# Meeting an Acidic, Loop-Rich Surface: A Nanobody Against Cytidine Deaminase

A protein surface built from acidic loops sets a mixed chemical problem. Its carboxylates call for positive charge, its exposed backbone calls for hydrogen bonds, and the small nonpolar patches in between call for close-fitting hydrocarbon or aromatic side chains. One binder must answer all three. The target here is a bacterial cytidine deaminase, an enzyme that converts cytidine to uridine, and the binder is a nanobody. Every structure and binding effect below is computed; nothing has been measured.

Target, cytidine deaminase: MEVDQALVDSIIAFIARRFPGDESEGAAGMYTASGRLILSTAPDTLNDAVSLCHETGCLCEAYTLDDPVTASACVYREATDRYVILAPCGVCQERLFLYGPDVSIAVARKDDPTEWTKVKLGELQPHYWRGALE

Starting nanobody: EVQLVESGGGLVQPGGSLRLSCAASGGTSSRKIMGWFRQAPGKEREFVAAIDTYSGVTAYADSVKGRFTISADNSKNTAYLQMNSLKPEDTAVYYCAKKKRFGLYDWGQGTLVTVSS

In silico complex, binder last:
Amino acid sequence: MEVDQALVDSIIAFIARRFPGDESEGAAGMYTASGRLILSTAPDTLNDAVSLCHETGCLCEAYTLDDPVTASACVYREATDRYVILAPCGVCQERLFLYGPDVSIAVARKDDPTEWTKVKLGELQPHYWRGALE
Amino acid sequence: EVQLVESGGGLVQPGGSLRLSCAASGGTSSRKIMGWFRQAPGKEREFVAAIDTYSGVTAYADSVKGRFTISADNSKNTAYLQMNSLKPEDTAVYYCAKKKRFGLYDWGQGTLVTVSS
């Protein structure tokens, strides 16, 4: 499955349900090869060096189920009724690469971060370090 | 929007004590990292103390360890800073903060603490 508006909307609904009110909070959602939707969020930490991306829970659950990730999106509620799309950070891009360069990713539109376009994971890593070893 | 309101600042003699309060509103999450920073005139804002209101784990700047205690009352959505054995160098505006992701904070307006004889 590829990223679609249903995935993004499911993440928005999850944020609103898990974090009632208008605090800035985020979550991730993933589709799997068997057609599952996995949602996760992550806690703030006292020590930023041990912070977890919103995607971490999804990645661990997909691995536990032996059900590879095919699509991933991250959404952040920046303010009341304002949800922005975040591309995966470098750490999460590396972790997602476990499932290959064809994983479908939502990225923010350059002119409007509340809107998104889809890319393949490999497009975010045009000079991926393992390329020299293949 | 999260709003943070500090109270409890004032003038105190060296060796004295004060208790600062920070009431948070506008958010409903019980899990938050709350803390205190301070800024003396002409200096940069510096970390004082933080608490993870979920686990109760705390952190302190070296300059206040053993003298200051941070705590939280989740039923009142309030964090406290008990400041004992106050010194003139503790004089500053004290800001309550709620930690957000990406290195950002929500800030209160600040409460002045003056330690002088």

Each chain is numbered sequentially from its first residue, not by an antibody scheme. On the target, the acids are D22, E23, E25, D44 and D48, with L46, H54, Y76 and L86 among their neighbors. In the starting model, the nanobody's E1 and S29 use their backbones to bond D22 and E23, and V2 rests on E23. I33 covers T45 and L46, and V57 covers L46. In CDR3, K98 pairs with E23, K99 pairs with D48 and bonds the backbone of T45, R101 bonds H54 and the backbone of L52, and F102 lies against Y76 and L86.

## 1. G27W and L104R

The first round joins G27W in CDR1 to L104R in CDR3. G27 only grazes the target's E23, and L104 has no steady contact with the target.

When G27W and L104R are introduced into the starting design, binding to the target is predicted to improve greatly, and both carry forward. W27 now packs against E23, while R104 comes marginally close to Y76 and E78. V2 and G26 also engage D22, and T28 reaches P20, though K98 loses its salt bridge with E23. Tryptophan's large surface probably anchors CDR1 better than glycine can, but the round does not separate the two replacements.

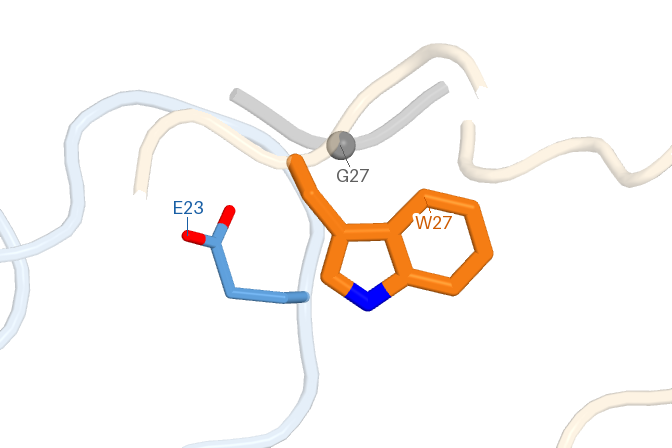
G27W in close-up, with the old side chain in gray, the new one in orange and the target's E23 in blue. Here and below, any dashes link polar atoms that lie close in one sampled model; the text counts only contacts that most of the models share.

## 2. K99S, R101K and R104L

Three CDR3 residues change. In the running best, K99 forms salt bridges with the target's D44 and D48 and bonds the backbone of T45. R101 bonds H54 and the backbone of A42, P43 and L52. R104 sits at the margin of Y76 and E78.

What is modeled in this case is K99S with R101K and R104L, and the trio appears to impair predicted binding severely. The running best stands. The model finds no reliable placement, so the new contacts cannot be read. One plausible factor is that serine has no charge to offer D44 and D48.

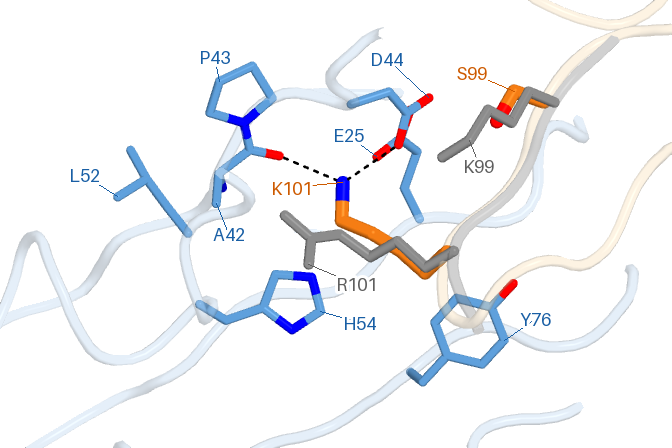
R101K and K99S in close-up, with the target's E25, A42, P43, D44, L52, H54 and Y76.

## 3. R31W and V57Y

R31W falls in CDR1 and V57Y in CDR2. The side chain of R31 bonds the backbone of the target's D44, and V57 packs on L46.

Our calculations indicate that R31W with V57Y disfavors complex formation with the target, a plain loss, and neither is kept. W31 retains the bond to D44's backbone and adds contact with P43, but Y57 merely brushes L46. K98 picks up a salt bridge with D44 as K99 gives one up, and R101 loses its bond to P43. The larger, more polar tyrosine may suit L46 less well than valine does.

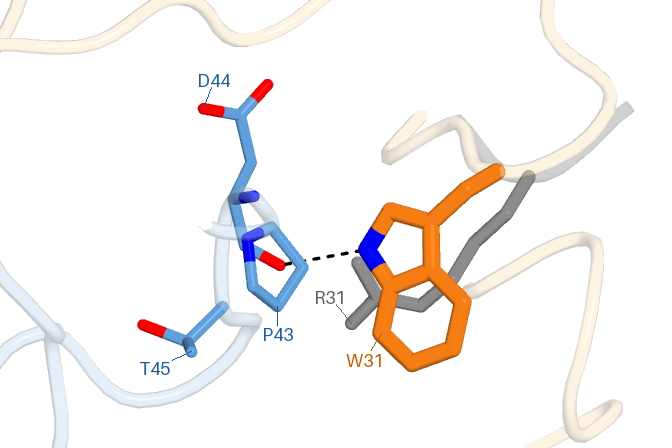
R31W in close-up, with the target's P43, D44 and T45.

## 4. R101A and F102Y

This round trims one CDR3 side chain and adds a hydroxyl to its neighbor. R101 holds H54 and the backbone of A42, P43 and L52 on the target; F102 lies on Y76 and L86.

When R101A and F102Y are introduced into the running best, binding to the target is predicted to stay essentially unchanged, and the running best is retained. A101 keeps none of arginine's bonds, though its backbone now bonds D44. Y102 stays on Y76 and L86 and also packs on and bonds H54. That new contact with H54 may offset what the arginine gave.

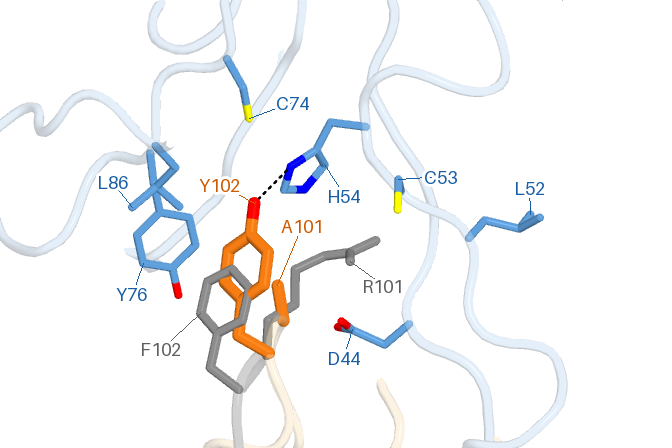
R101A and F102Y in close-up, with the target's D44, L52, C53, H54, C74, Y76 and L86.

## 5. W27G, T53R and R101K

W27G restores the original glycine in CDR1, T53R adds a charge in CDR2, and R101K swaps one cation for another in CDR3. W27 packs on the target's E23, T53 touches nothing steadily, and R101 holds H54 and nearby backbone.

What is modeled in this case is W27G with T53R and R101K, and the set appears to impair predicted binding to the target. The running best stands. G27 only skims E23, R53 finds no partner, and K101 keeps A42's backbone while packing on Y76. R31 gains salt bridges with E25 and D44, and K98 regains E23, yet E1, V2 and G26 all lose D22. Losing tryptophan's bulk is a likely contributor, in line with the first round.

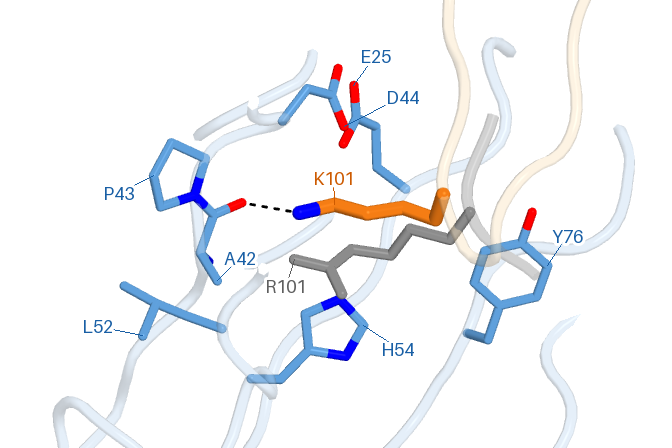
R101K in close-up, with the target's E25, A42, P43, D44, L52, H54 and Y76.

## 6. R31K, I33V and R104L

Two CDR1 residues and one in CDR3 change. R31 bonds the backbone of the target's D44, I33 packs on T45 and L46, and R104 lies at the edge of Y76 and E78.

Our calculations indicate that R31K, I33V and R104L together disfavor complex formation with the target, again a plain loss, and none is adopted. K31 drops the bond to D44 and only skims P43. V33 still covers L46 and meets D44, but L104 has no steady contact. Lysine has fewer hydrogen-bonding groups than arginine, which may be why that backbone bond is lost.

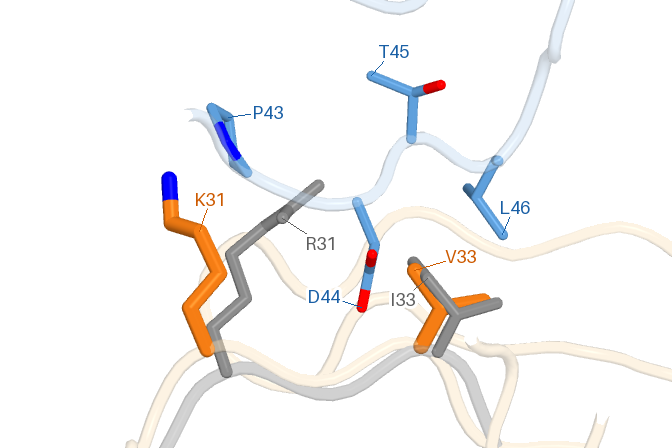
I33V and R31K in close-up, with the target's P43, D44, T45 and L46.

## 7. T28I, R31N and R104N

T28 packs on the target's P20 and bonds E23 through both its backbone and its side chain. R31 bonds D44's backbone, and R104 has marginal contact with Y76 and E78. All three are replaced.

When T28I, R31N and R104N are introduced into the running best, binding to the target is predicted to weaken greatly, and the running best is kept. I28 packs on E23 but makes no hydrogen bond, N31 scarcely reaches D44, and N104 touches nothing steadily. E1, V2 and G26 also let go of D22. Isoleucine has no hydroxyl to offer E23's carboxylate, a probable part of the loss.

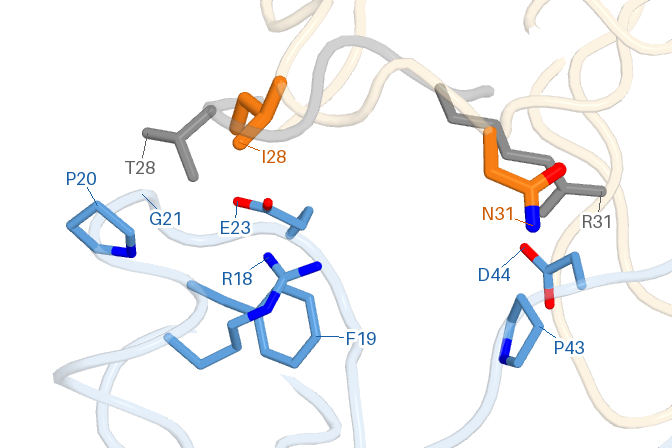
T28I and R31N in close-up, with the target's R18, F19, P20, G21, E23, P43 and D44.

## 8. I33L, A59P and R101L

One residue changes in each CDR. I33 packs on the target's T45 and L46, A59 grazes L46, and R101 bonds H54 and the backbone of A42, P43 and L52.

What is modeled in this case is I33L with A59P and R101L, and it appears to impair predicted binding severely. Nothing carries forward. The model gives no dependable pose from which to read contacts. Leucine at 101 cannot make arginine's hydrogen bonds, but alanine could not either and was tolerated beside F102Y, so that loss alone does not account for the result.

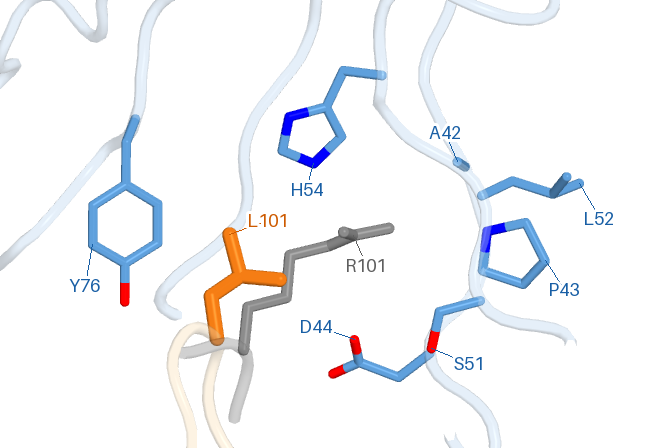
R101L in close-up, with the target's A42, P43, D44, S51, L52, H54 and Y76.

## 9. G26A, S29D and T58L

G26 shares a backbone-to-backbone hydrogen bond with the target's D22, S29 bonds E23 through its backbone, and T58 in CDR2 brushes L46. Each receives a new side chain.

Our calculations indicate that G26A, S29D and T58L strongly disfavor complex formation with the target, and the running best is unchanged. A26 skims E23, D29 has no steady partner, and L58 gains nothing on L46. E1 and V2 lose D22 and W27 loses E23, although K32 forms a salt bridge with E23. An added negative charge at 29, close to E23, is likely to be repelled.

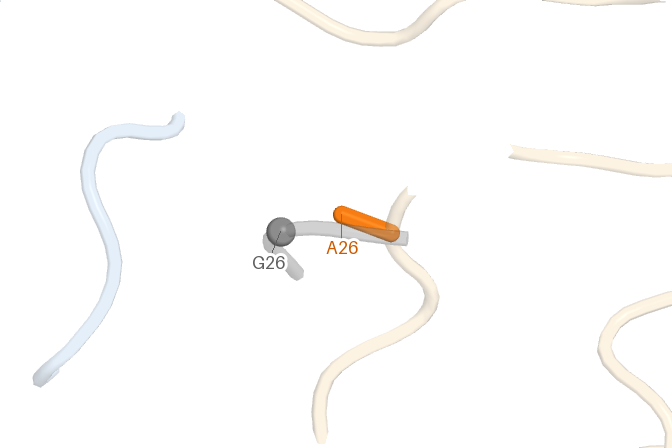
G26A in close-up, where no target residue is near enough to be drawn.

## 10. T28S, Y54G and R101K

T28 packs on the target's P20 and bonds E23, Y54 in CDR2 has no steady contact, and R101 bonds H54 and the backbone of A42, P43 and L52. The round combines T28S, Y54G and R101K.

When these three replacements are introduced into the running best, binding to the target is predicted to improve, and all three carry forward. S28 keeps every contact T28 had, and G54 remains uninvolved. K101 bonds A42's backbone and forms a salt bridge with D44, as does K98, while K99 trades D44 for the backbone of L46. Lysine's charge suits D44, but R101K also appeared in two weaker combinations, so the gain cannot be assigned to it.

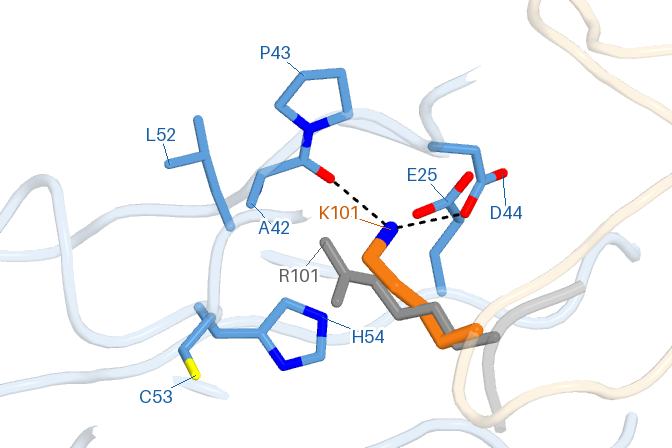
R101K in close-up, with the target's E25, A42, P43, D44, L52, C53 and H54.

## 11. S29H, I33F and V57S

In the new running best, S29 lies at the fringe of the target's E23, I33 packs on D44, T45 and L46, and V57 packs on L46. The replacements are S29H, I33F and V57S.

What is modeled in this case is that trio, and it appears to impair predicted binding severely. The running best stands. H29 does no more than S29, and F33 meets the same three residues as I33, but S57 leaves L46. K98 and K101 both lose D44, with K101 bonding H54 instead. Serine is probably too small and polar to cover L46 as valine does.

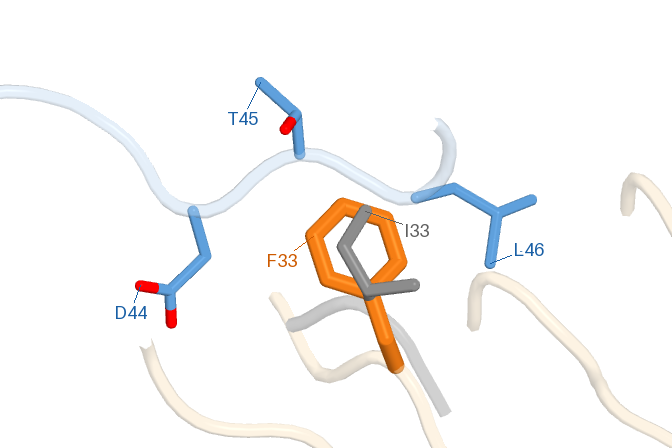
I33F in close-up, with the target's D44, T45 and L46.

## 12. W27G, S28T and R104L

Three positions revert to their starting residues. W27 packs on the target's E23, S28 packs on P20 and bonds E23, and R104 bonds Y76.

Our calculations indicate that W27G, S28T and R104L strongly disfavor complex formation with the target, and none is kept. G27 and T28 make only marginal contact, and L104 makes none that lasts. V2 and G26 lose D22, and K98 loses D44. The loss of tryptophan's surface is again a reasonable suspect, but it is not isolated.

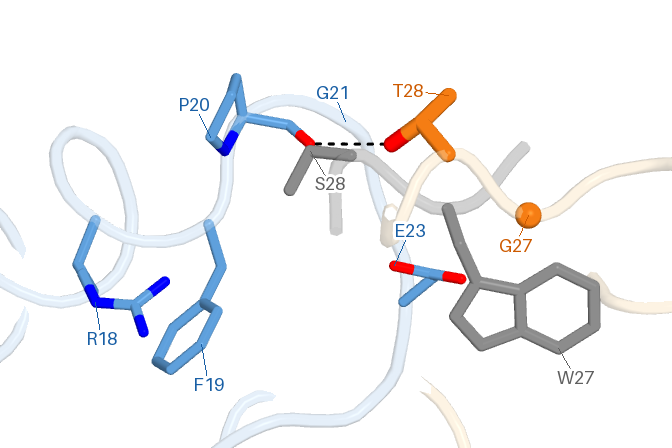
S28T and W27G in close-up, with the target's R18, F19, P20, G21 and E23.

## 13. A59E, K100G and F102W

A59 has no steady contact, K100 grazes the target's S24, D44 and Y76, and F102 packs on Y76 and L86. The replacements are A59E, K100G and F102W.

When A59E, K100G and F102W are introduced into the running best, binding to the target is predicted to improve, and all three carry forward. E59 brushes L46 and G100 brushes D44. W102 stays on Y76 and L86 and extends to H54. The broader aromatic surface is the likeliest source of the gain, though the other two replacements may share in it.

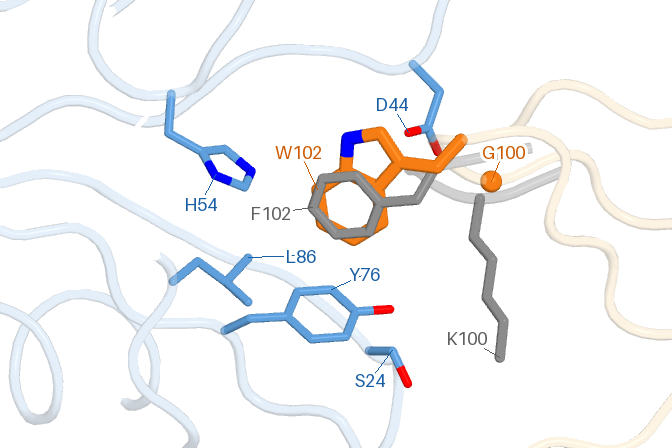
F102W and K100G in close-up, with the target's S24, D44, H54, Y76 and L86.

## 14. S28V, E59L and G100K

S28 packs on the target's P20 and bonds E23 through backbone and side chain. E59 and G100 make slight contact with L46 and D44. This round brings S28V, E59L and G100K.

What is modeled in this case is all three together, and they appear to impair predicted binding severely. The running best stays. V28 only skims P20, G21 and E23, L59 has no steady contact, and K100 does no more than G100. R31 loses D44's backbone, and K101 exchanges a salt bridge with E25 for P43's backbone. Valine, like isoleucine before it, lacks the hydroxyl that bonds E23.

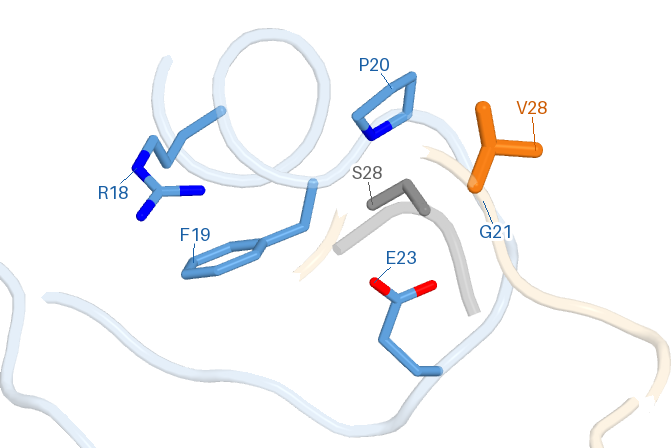
S28V in close-up, with the target's R18, F19, P20, G21 and E23.

## 15. G26E, S29T and G100D

G26 bonds D22 backbone to backbone, S29 grazes E23, and G100 grazes D44, all three partners being acids of the target. The replacements are G26E, S29T and G100D.

Our calculations indicate that this set strongly disfavors complex formation with the target, and nothing is adopted. No trustworthy pose emerges, so its contacts stay unknown. Two new negative charges facing acidic residues would be expected to meet repulsion.

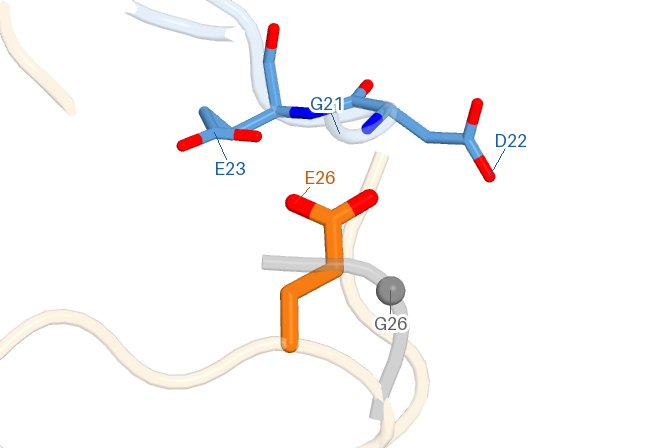
G26E in close-up, laid onto the earlier design's pose, with the target's G21, D22 and E23.

## 16. S28N, S29V and W102F

S28 holds the target's P20 and E23, S29 lies at the edge of E23, and W102 packs on H54, Y76 and L86. The replacements are S28N, S29V and W102F.

When they are introduced into the running best, binding to the target is predicted to weaken greatly, and the running best is retained. N28 and V29 have no steady contact, and F102 keeps only L86. K32 gains salt bridges with E23 and E25, but G26 loses D22, R31 loses D44 and K101 loses E25. Phenylalanine covers less surface than tryptophan, yet it served in earlier running bests, so it is unlikely to explain the whole drop.

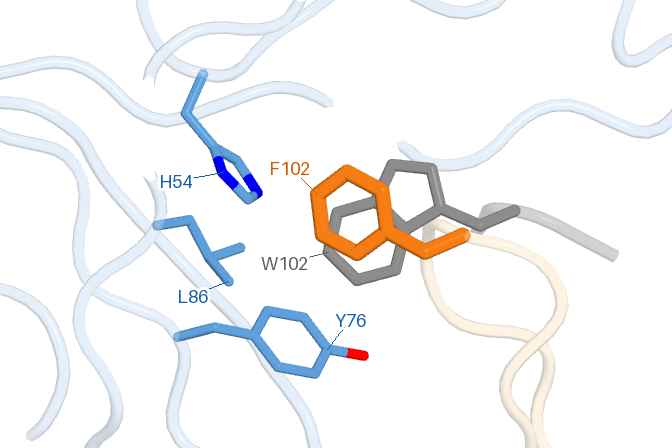
W102F in close-up, with the target's H54, Y76 and L86.

## 17. I33N and K99G

I33 packs on the target's D44, T45 and L46. K99 pairs with D48 and bonds the backbone of T45 and L46. The replacements are I33N and K99G.

What is modeled in this case is I33N with K99G, and the pair appears to impair predicted binding severely. The running best stands. The model again settles on no dependable pose. A nonpolar side chain and a positive charge disappear together, and either loss could matter here.

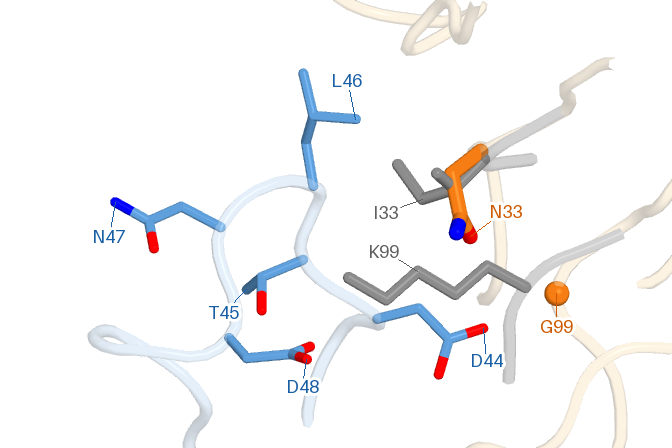
I33N and K99G in close-up, laid onto the earlier design's pose, with the target's D44, T45, L46, N47 and D48.

## 18. S28T and R104L

S28 packs on the target's P20 and bonds E23, while R104 lies at the edge of Y76. Both return to their starting residues, with W27 left in place.

Our calculations indicate that S28T with R104L strongly disfavors complex formation with the target, and the running best is unchanged. T28 keeps P20 and E23 and adds a bond to G21's backbone, and L104 still brushes Y76. K101 trades its salt bridge with E25 for the backbone of P43. These contacts do not explain so large a drop; losing a positive charge at 104 may contribute.

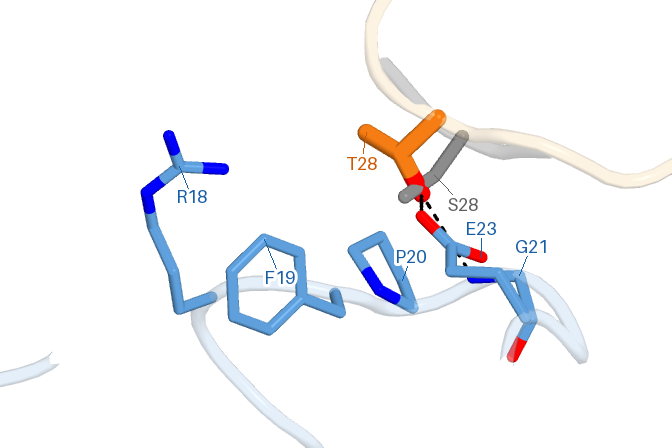
S28T in close-up, with the target's R18, F19, P20, G21 and E23.

## The best design and what this target wants

The overall best is the design reached in round 13. It carries G27W, T28S, Y54G, A59E, K100G, R101K, F102W and L104R, and is predicted to bind far better than the start.

Best nanobody: EVQLVESGGGLVQPGGSLRLSCAASGWSSSRKIMGWFRQAPGKEREFVAAIDTGSGVTEYADSVKGRFTISADNSKNTAYLQMNSLKPEDTAVYYCAKKGKWGRYDWGQGTLVTVSS

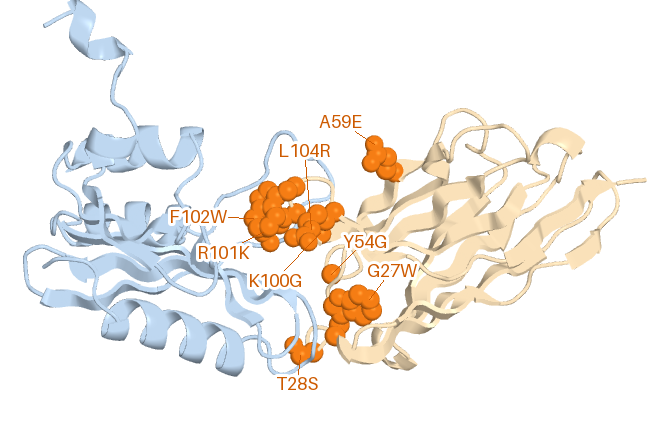
The whole final complex, with the target in pale blue, the nanobody in pale orange and the side chains that differ from the start as orange spheres.

The predictions favor a CDR1 that grips the D22 and E23 edge closely. Position 27 favors tryptophan: both returns to glycine accompany losses. Position 28 favors a small hydroxyl residue that bonds E23; isoleucine, valine and asparagine all appear in much weaker sets. Serine and threonine both make the contact, and the choice between them is unsettled. Glycine at 26 keeps its backbone bond to D22, and acids at 26 or 29 are best avoided.

Around D44 to D48, the predictions favor arginine at 31, isoleucine at 33, valine at 57 and lysine at 99, which together supply hydrogen bonds, nonpolar cover and positive charge. Every replacement tried at these positions came in a weaker combination, though never alone.

In CDR3, position 102 wants an aromatic side chain on Y76 and L86, with tryptophan the favored choice because it also reaches H54. Lysine at 101 can pair with E25 and D44, but its value depends on its surroundings, and alanine there was once neutral. Arginine at 104 touches little, yet every set that removes it is predicted to be weaker, so keeping it is prudent. The effects of Y54G, A59E and K100G remain unresolved, since each arrived in company and makes little or no contact.